# Side-chain changes in a minibinder against medium-chain acyl-CoA dehydrogenase

Target, mitochondrial medium-chain specific acyl-CoA dehydrogenase: MRASEYGLDTHYDRIQDEVRAVLDGVAPEDREPTGGRLSPLLVKAFAESNLSEHMVAARHGGRTETIDPLAVCVIREALMNSSSQLDALFSLQGIGSYALSRAGHPEVQQHWLPRIARGEALAAMALTEPHAGSDLKSITTTMHEDGDDLVISGHKNYISHASVADVITVFVREGEGYSLAVVPARTPGLRIEDGPTLIAPHEVSDLYFDEVRVPRSHRIGAPGEAFEHVLATLTVFRASVAGSAVGLAQAALDTALEHCVTREQFGRPLWKLGAVGALLADCAGEVEMARLLAYRAAGRAKAGSPDALDYSSMAKLATTEIACRVVDRCLQTMGRFGLEAEGHMAQLYLIARPLRIYEGANEVLRLGVARYLVGAR

Starting binder, 68 residues: SVLERLAKNSGMSEKEVLQEQLLDLFTSVQAPIGYAQGMTFDEIFESVRKMVDDMVEEHMKLKRKKKS

Co-folded model of the target and the binder:
Amino acid sequence: MRASEYGLDTHYDRIQDEVRAVLDGVAPEDREPTGGRLSPLLVKAFAESNLSEHMVAARHGGRTETIDPLAVCVIREALMNSSSQLDALFSLQGIGSYALSRAGHPEVQQHWLPRIARGEALAAMALTEPHAGSDLKSITTTMHEDGDDLVISGHKNYISHASVADVITVFVREGEGYSLAVVPARTPGLRIEDGPTLIAPHEVSDLYFDEVRVPRSHRIGAPGEAFEHVLATLTVFRASVAGSAVGLAQAALDTALEHCVTREQFGRPLWKLGAVGALLADCAGEVEMARLLAYRAAGRAKAGSPDALDYSSMAKLATTEIACRVVDRCLQTMGRFGLEAEGHMAQLYLIARPLRIYEGANEVLRLGVARYLVGAR
Amino acid sequence: SVLERLAKNSGMSEKEVLQEQLLDLFTSVQAPIGYAQGMTFDEIFESVRKMVDDMVEEHMKLKRKKKS
Repeated sequence: MRASEYGLDTHYDRIQDEVRAVLDGVAPEDREPTGGRLSPLLVKAFAESNLSEHMVAARHGGRTETIDPLAVCVIREALMNSSSQLDALFSLQGIGSYALSRAGHPEVQQHWLPRIARGEALAAMALTEPHAGSDLKSITTTMHEDGDDLVISGHKNYISHASVADVITVFVREGEGYSLAVVPARTPGLRIEDGPTLIAPHEVSDLYFDEVRVPRSHRIGAPGEAFEHVLATLTVFRASVAGSAVGLAQAALDTALEHCVTREQFGRPLWKLGAVGALLADCAGEVEMARLLAYRAAGRAKAGSPDALDYSSMAKLATTEIACRVVDRCLQTMGRFGLEAEGHMAQLYLIARPLRIYEGANEVLRLGVARYLVGAR
Repeated sequence: SVLERLAKNSGMSEKEVLQEQLLDLFTSVQAPIGYAQGMTFDEIFESVRKMVDDMVEEHMKLKRKKKS
């Protein structure tokens, strides 16, 4: 559905066309690979596209003076509609580079950001660490100064797309505070190993830092500034998760519609059966509601509205719950065909489930939304 | 700063903003690990909340120290 039909500027219709052109370069059967590994074909298609220009400011070789959260939202919706891996590749270009763009040393910015904008370098973000048993411990990956260098030691796990990343923003303990550092993926002492296979086609890695050395200029900002830059990243990108969820929900609806129009039972197309038609109608309504919520949240983020982050949290919560519900109901309309492991609906089902956890745990987001509602009285 | 702006706009303290946002972020990244270890959501949430409270307290102490 065209962005302008939802009241967005026709500029966003052209952005949808940019995404369609990338997808048209990939055969439909290749857009959503099975298993947990990144498709080299999709990595290449993404890298050769112009989509990364939307994740970098124009002063660093990108598209717009500042990153447009609404453009990011529209792009993620369009990508996830056909390819969860392309969506993740695009998302990580922003999440993995924004702190550098914001507060990195000029020489480090000049080296990496133009290459990221052109798709010549891929970015990642390393926050997560393993914890033993039921005892979740504080961050143990550390960084300290040693002359003109920063020295990093530790272990990060569940790091999305690190296997193809050229540069990684790493969250570390530094002295009494927390810092972010830019680490090129091929830096001596950094090992990147395959992580667990996930139910979704989303690759994660383990990163081992064995006294990894980078110049002092690779610290993002001053010592102890990590949370400032993490919060800034969230204010720009959280709403785009809602866009991704809408794209997934739409894909499930389109898949179910195609099946229910062509498959017959009792001498009629499935959609003409009362219960099936009712489920499809309810799903269509929820997808429309989800899309409007996503665009409102991303528009407020673009505008810098005082409550933009609260609306982003609300949109992520609602749209990911809607996406899971729509996929579940659409699968139900397809009967045994929705359960076929190699079928598209089964893939969408596995992609949808983690959305309630990723990029904002919905249980925690509910608490923040409740706080917002009480304060808004 | 972004932290100062978010605090002003929400009516929360800077400490409360960090606690809320980092709790959400770190729960989202730690939950898959905790579930794989057989933890319930409540166990994951409480463990992450404690970790975040400690990190936020350390950060706020450092910030106050730099201001003085």

The target's site combined a hydrophobic helical surface (Phe227, Leu231), another helical stretch from Ile357 to Arg371, and loops around Thr128 and His131. The binder met it with three helices. Helix 1 lay against Leu231, helix 2 ran across the site, and helix 3 reached toward Tyr178.

All structures were computed, and whether a change helped, hurt or preserved binding was also decided by calculation, without measurement. Each mutant was built on and compared with the template, meaning the best design up to that point.

## Val29Leu

Applied to the starting design, Val29Leu was predicted to favor binding. Val29, in binder helix 2, had rested against the target's Thr128. Leucine kept that contact and also reached Leu127, while the binder's Ile33 picked up target His131. The longer hydrophobic side chain probably covered this loop more fully. Leu29 was carried forward.

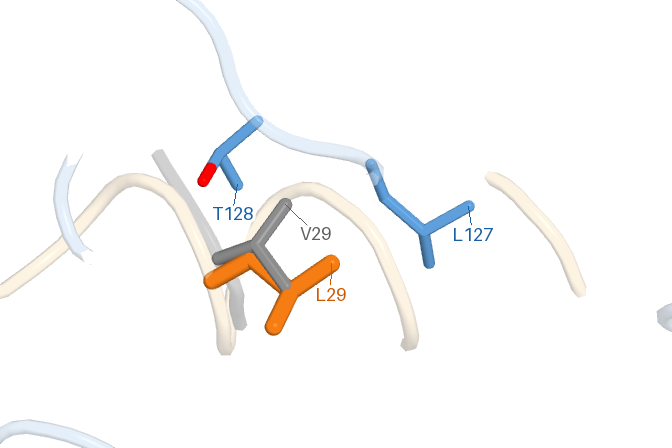
Val29Leu beside target Leu127 and Thr128, with the old side chain in gray, the new one in orange and target residues in blue. Dashes in these pictures mark polar contacts in a single prediction; the text counts only contacts that most of the models share.

## Ala31Ile

Here's what Ala31Ile did to this binder: it lowered the predicted affinity. Ala31, in helix 2, had only grazed the target's Ile357, and isoleucine packed against it. Binder Asp24 gained target Gly360, but binder Ile33 lost His131. Fitting the branched side chain may have shifted the helix in this template, though the contacts gave no clear explanation. The template stayed as it was.

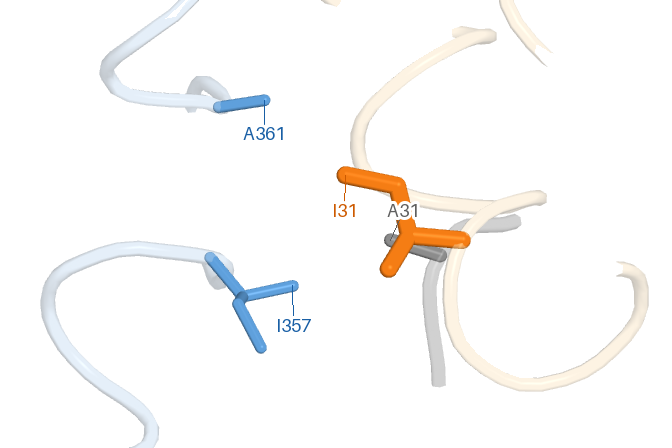
Ala31Ile with target Ile357 and Ala361.

## Met12Tyr/Pro32Leu

Met12Tyr/Pro32Leu, within the binding region, was predicted to strongly disfavor binding. In the loop after helix 1, Met12 had lain against target Arg371. Tyrosine instead hydrogen-bonded to that residue's backbone and touched Gly375. In helix 2, Pro32 had nestled among target Tyr158, Ile357 and Tyr358, whereas leucine kept only Tyr158.

Binder Leu6 also came away from target Leu231 and Thr235. Proline's compact, rigid ring may have suited its aromatic surroundings better, but the two changes were never separated. Neither was kept.

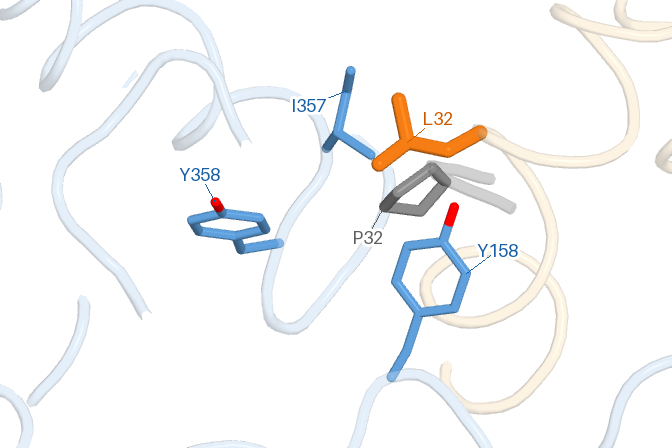
Pro32Leu with target Tyr158, Ile357 and Tyr358.

## Leu23Glu

For Leu23Glu, predicted binding deteriorated sharply relative to the template. Leu23, in helix 2, had packed against target Val364, which glutamate hardly reached. The binder's Asp24, Ile33 and Met39 lost contacts too. A carboxylate is a poor partner for valine, and this one also sat close to the binder's acidic Glu20 and Asp24. Either could have contributed, and Leu23 stayed.

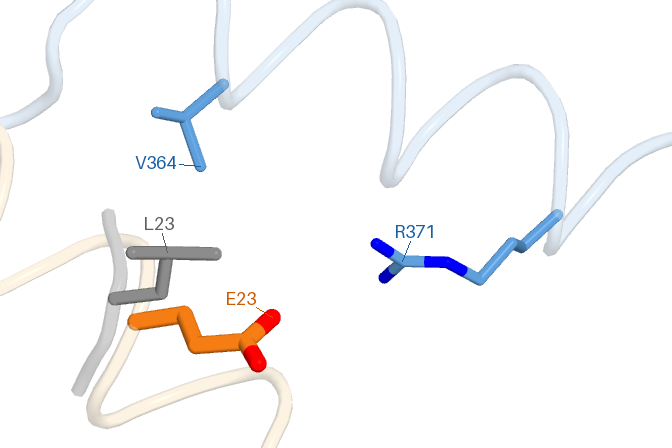
Leu23Glu with target Val364 and Arg371.

## Ser28Ala

Ser28Ala gave a better binder in the prediction. Both side chains at this helix 2 position only brushed target Tyr358 and Ala361. The differences appeared elsewhere: binder Gln30 and Ile33 settled onto target Thr128, and binder Phe41 traded Glu363 for Ala361. Alanine favors helices and has no hydroxyl needing a partner, which may have helped the segment seat itself. Ala28 joined Leu29 in the template.

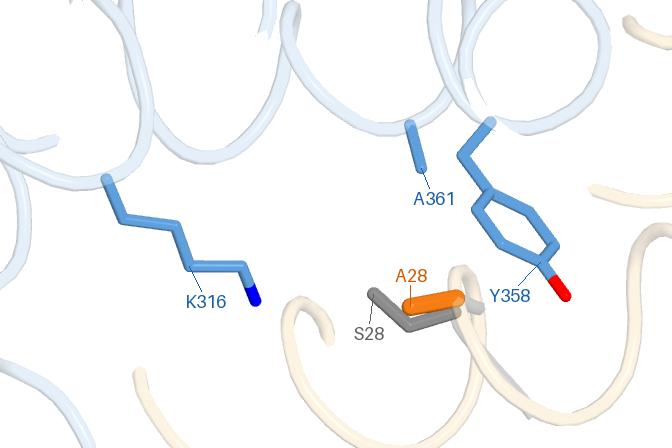
Ser28Ala with target Lys316, Tyr358 and Ala361.

## Met39Phe/Val48His

The modelled interaction between the target and the Met39Phe/Val48His mutant suffered badly. Met39, in the loop before helix 3, had packed against target His131, while phenylalanine only skimmed His131 and Gly133. Val48, in helix 3, had no consistent target contact, and histidine there reached His131.

Meanwhile, binder Ile33 lost Thr128 and His131, and binder Phe26 lost Phe171. The new rings may have crowded this target loop, although the blame could not be assigned to either one. Both were dropped.

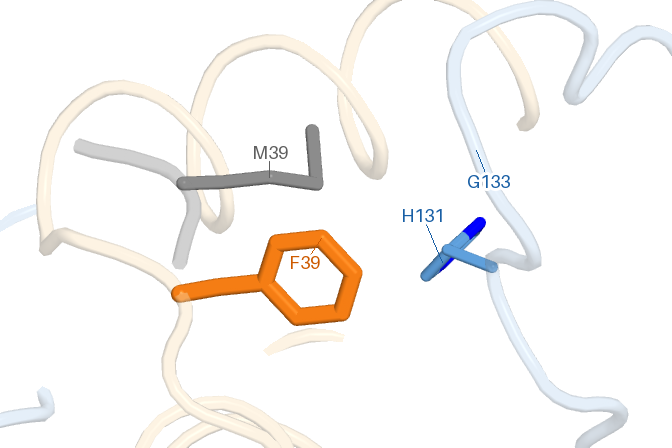
Met39Phe with target His131 and Gly133.

## Val2Ile/Leu22Asp

On the same template, Val2Ile/Leu22Asp was predicted to disfavor binding heavily. Val2, in helix 1, had packed against target Glu228, Leu231 and Ala232, with a backbone hydrogen bond to Glu228. Leu22, in helix 2, had lain against Phe227.

The mutant could not be placed reliably on the target, so its contacts were unknown. Putting a charge against Phe227 seemed a likelier cause than lengthening valine by one carbon, but neither change was tried alone. The template was retained.

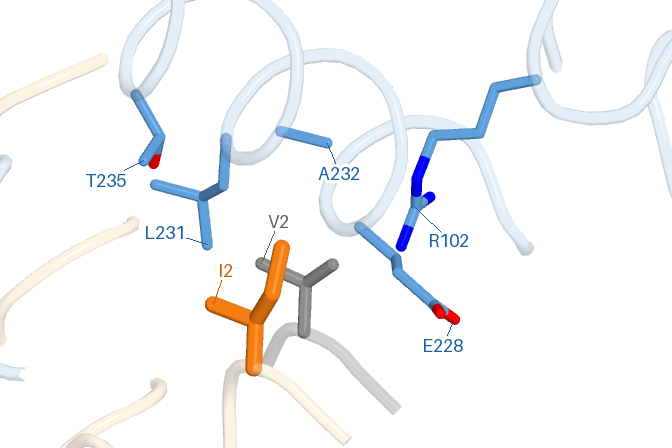
Val2Ile with target Arg102, Glu228, Leu231, Ala232 and Thr235.

## Leu62Tyr

Leu62Tyr left the predicted affinity about where it was. Leu62, late in helix 3, had made only glancing contact with target Glu176, Gly177 and Gly224. Tyrosine packed against them and hydrogen-bonded to the backbone of Pro223, but binder Lys66 lost its own bond to that backbone. The gain and loss may have offset each other. Leu62 remained.

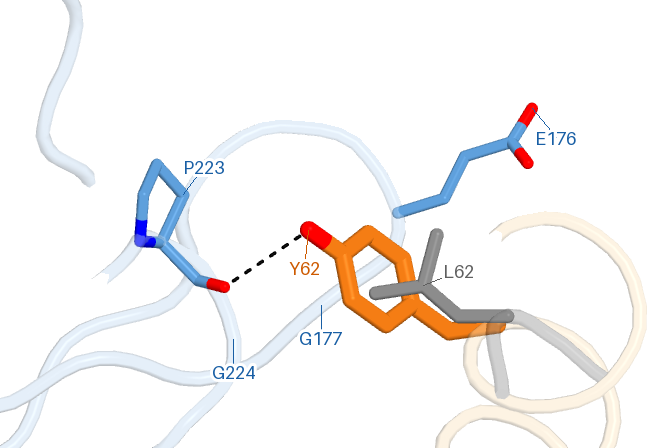
Leu62Tyr with target Glu176, Gly177, Pro223 and Gly224.

## Ala31Ile/Val56Thr

Ala31Ile/Val56Thr was predicted to favor binding to the target. Ala31 had been in faint contact with target Ile357 and Tyr358, and isoleucine now packed against Tyr358 and Ala361. Position 56, in helix 3, had no lasting target contact as either valine or threonine.

Binder Gln30 gained a backbone hydrogen bond to target His131, Ile33 reached Asn157, and Gln37 reached Pro130. In exchange, binder Asp24, Phe26 and Leu29 lost Val364, Phe171 and Leu127, respectively.

Ala31Ile alone had been unfavorable while position 28 was serine. Ala28, about a helical turn away, may have let the isoleucine sit differently, or Thr56 may have acted indirectly. No mutant distinguished these possibilities. Both changes entered the template.

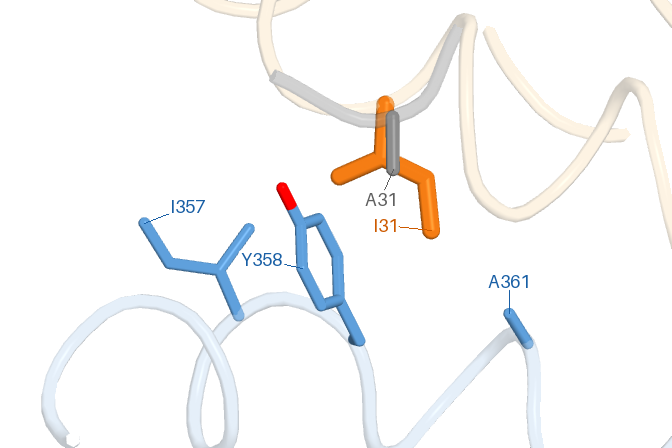
Ala31Ile with target Ile357, Tyr358 and Ala361.

## Val2His/Ile31Phe

With Val2His/Ile31Phe, computed binding fell far below that of the template. Histidine kept valine's contacts with target Glu228, Leu231 and Ala232 and added packing and a hydrogen bond with Thr235. Phenylalanine lost isoleucine's hold on Tyr358 and Ala361 and merely grazed Ile357. Binder Glu58 also lost its salt bridge to target Lys137.

The ring may have been too bulky for position 31, though a cost from His2 could not be excluded. Neither change was adopted.

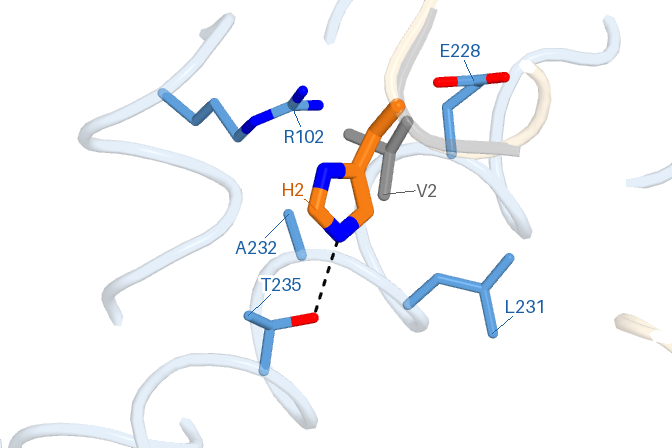
Val2His with target Arg102, Glu228, Leu231, Ala232 and Thr235.

## Ser1Arg

Ser1Arg made for a worse predicted binder. At the binder's N-terminus, Ser1 had hydrogen-bonded to target Glu228. Arginine bonded to it through the backbone and formed no salt bridge, despite the opposite charges. Farther away, the link between binder Glu58 and target Lys137 disappeared. A short hydroxyl side chain was perhaps better placed to meet Glu228, and Ser1 was kept.

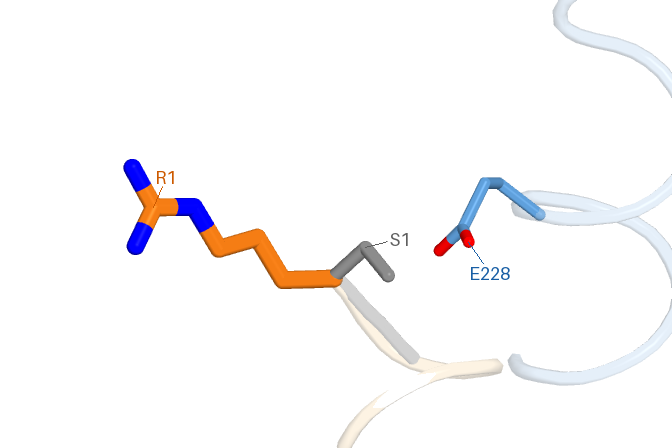
Ser1Arg with target Glu228.

## Gln30Tyr

The predicted interaction with the target was essentially unaffected by Gln30Tyr. Gln30, in helix 2, had packed against target Thr128 and His131 and hydrogen-bonded to His131 and the Glu129 backbone. Tyrosine preserved the packing and the Glu129 bond and added Leu136, but gave up the hydrogen bonding to His131. Extra nonpolar contact seemingly made up for lost polar contact. The template kept Gln30.

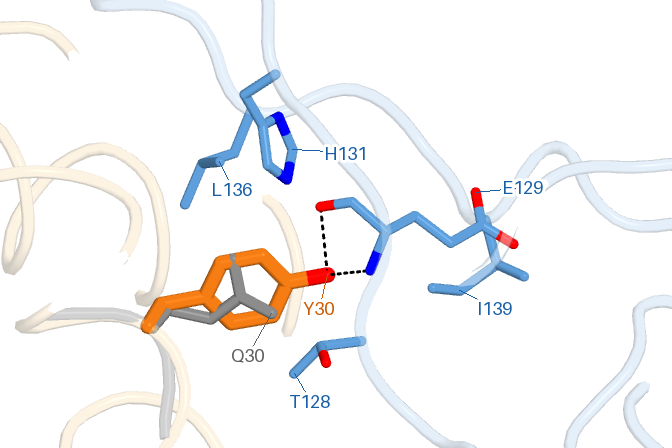
Gln30Tyr with target Thr128, Glu129, His131, Leu136 and Ile139.

## Met39Gln

Applied to the template, Met39Gln was predicted to disfavor binding. Methionine had packed against target His131, whereas glutamine only brushed Ser134. Binder Ile33 also lost His131, and binder Gln30 lost Thr128 and its backbone bond to His131. Since phenylalanine had also made poor contact here, the position probably suited a side chain that was both flexible and nonpolar. Met39 stayed.

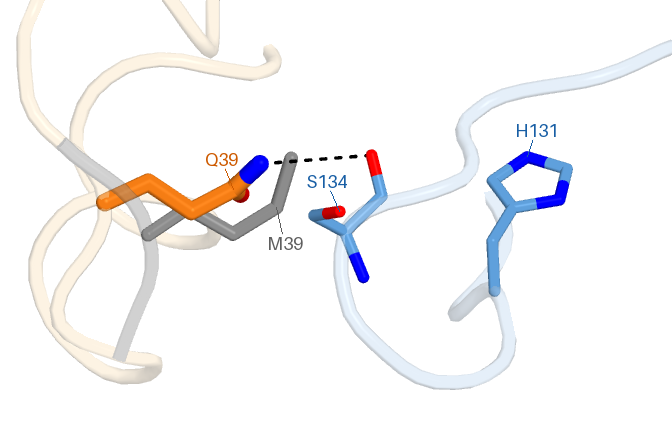
Met39Gln with target His131 and Ser134.

## What the target wants from a binder

The best design carried Ser28Ala/Val29Leu/Ala31Ile/Val56Thr. It had a confidently modelled interface and was predicted to bind far better than the starting design.

Final sequence: SVLERLAKNSGMSEKEVLQEQLLDLFTALQIPIGYAQGMTFDEIFESVRKMVDDMTEEHMKLKRKKKS

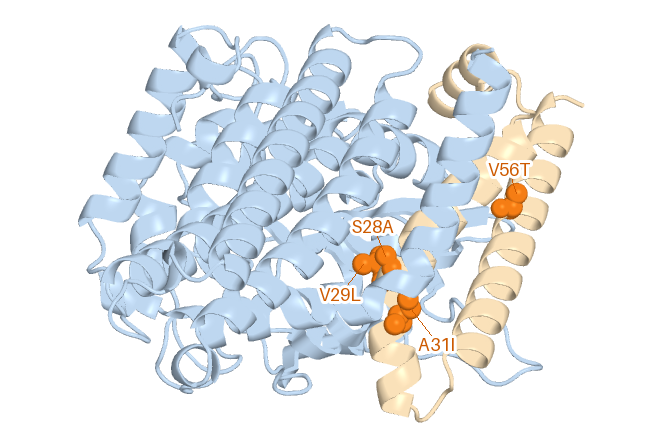
The whole final complex, with the target in pale blue, the binder in pale orange and side chains that differ from the start as orange spheres.

The predictions favored a helix 2 that fitted the target closely: small Ala28, aliphatic Leu29 on target Thr128, and Leu23 on target Val364. Binder Ile31 against Tyr358 and Ala361 was favored only in the company of Ala28 and Thr56, and Pro32 stayed beside Tyr158 and Tyr358. The target's His131 loop was held by binder Gln30, Ile33, Gln37 and Met39, with tyrosine tolerated at position 30. At the N-terminus, serine was preferred to arginine beside target Glu228.

The models also placed binder Val2, Leu3, Leu6, Leu18, Leu22 and Met55 over the target's Phe227 and Leu231 patch. Salt bridges joined binder Glu20 to Arg371, Asp24 to Arg238 and Lys316, and Glu58 to Lys137 and Arg173. Most of these positions were never varied, so their importance was inferred from contacts alone.

The predictions argued against an acid at binder position 23 and glutamine at 39. Less certainly, because they came in pairs, they also argued against aspartate at 22, leucine at 32 and rings at 31, 39 or 48. Extra contact alone, as with Tyr62, was not enough to improve predicted binding.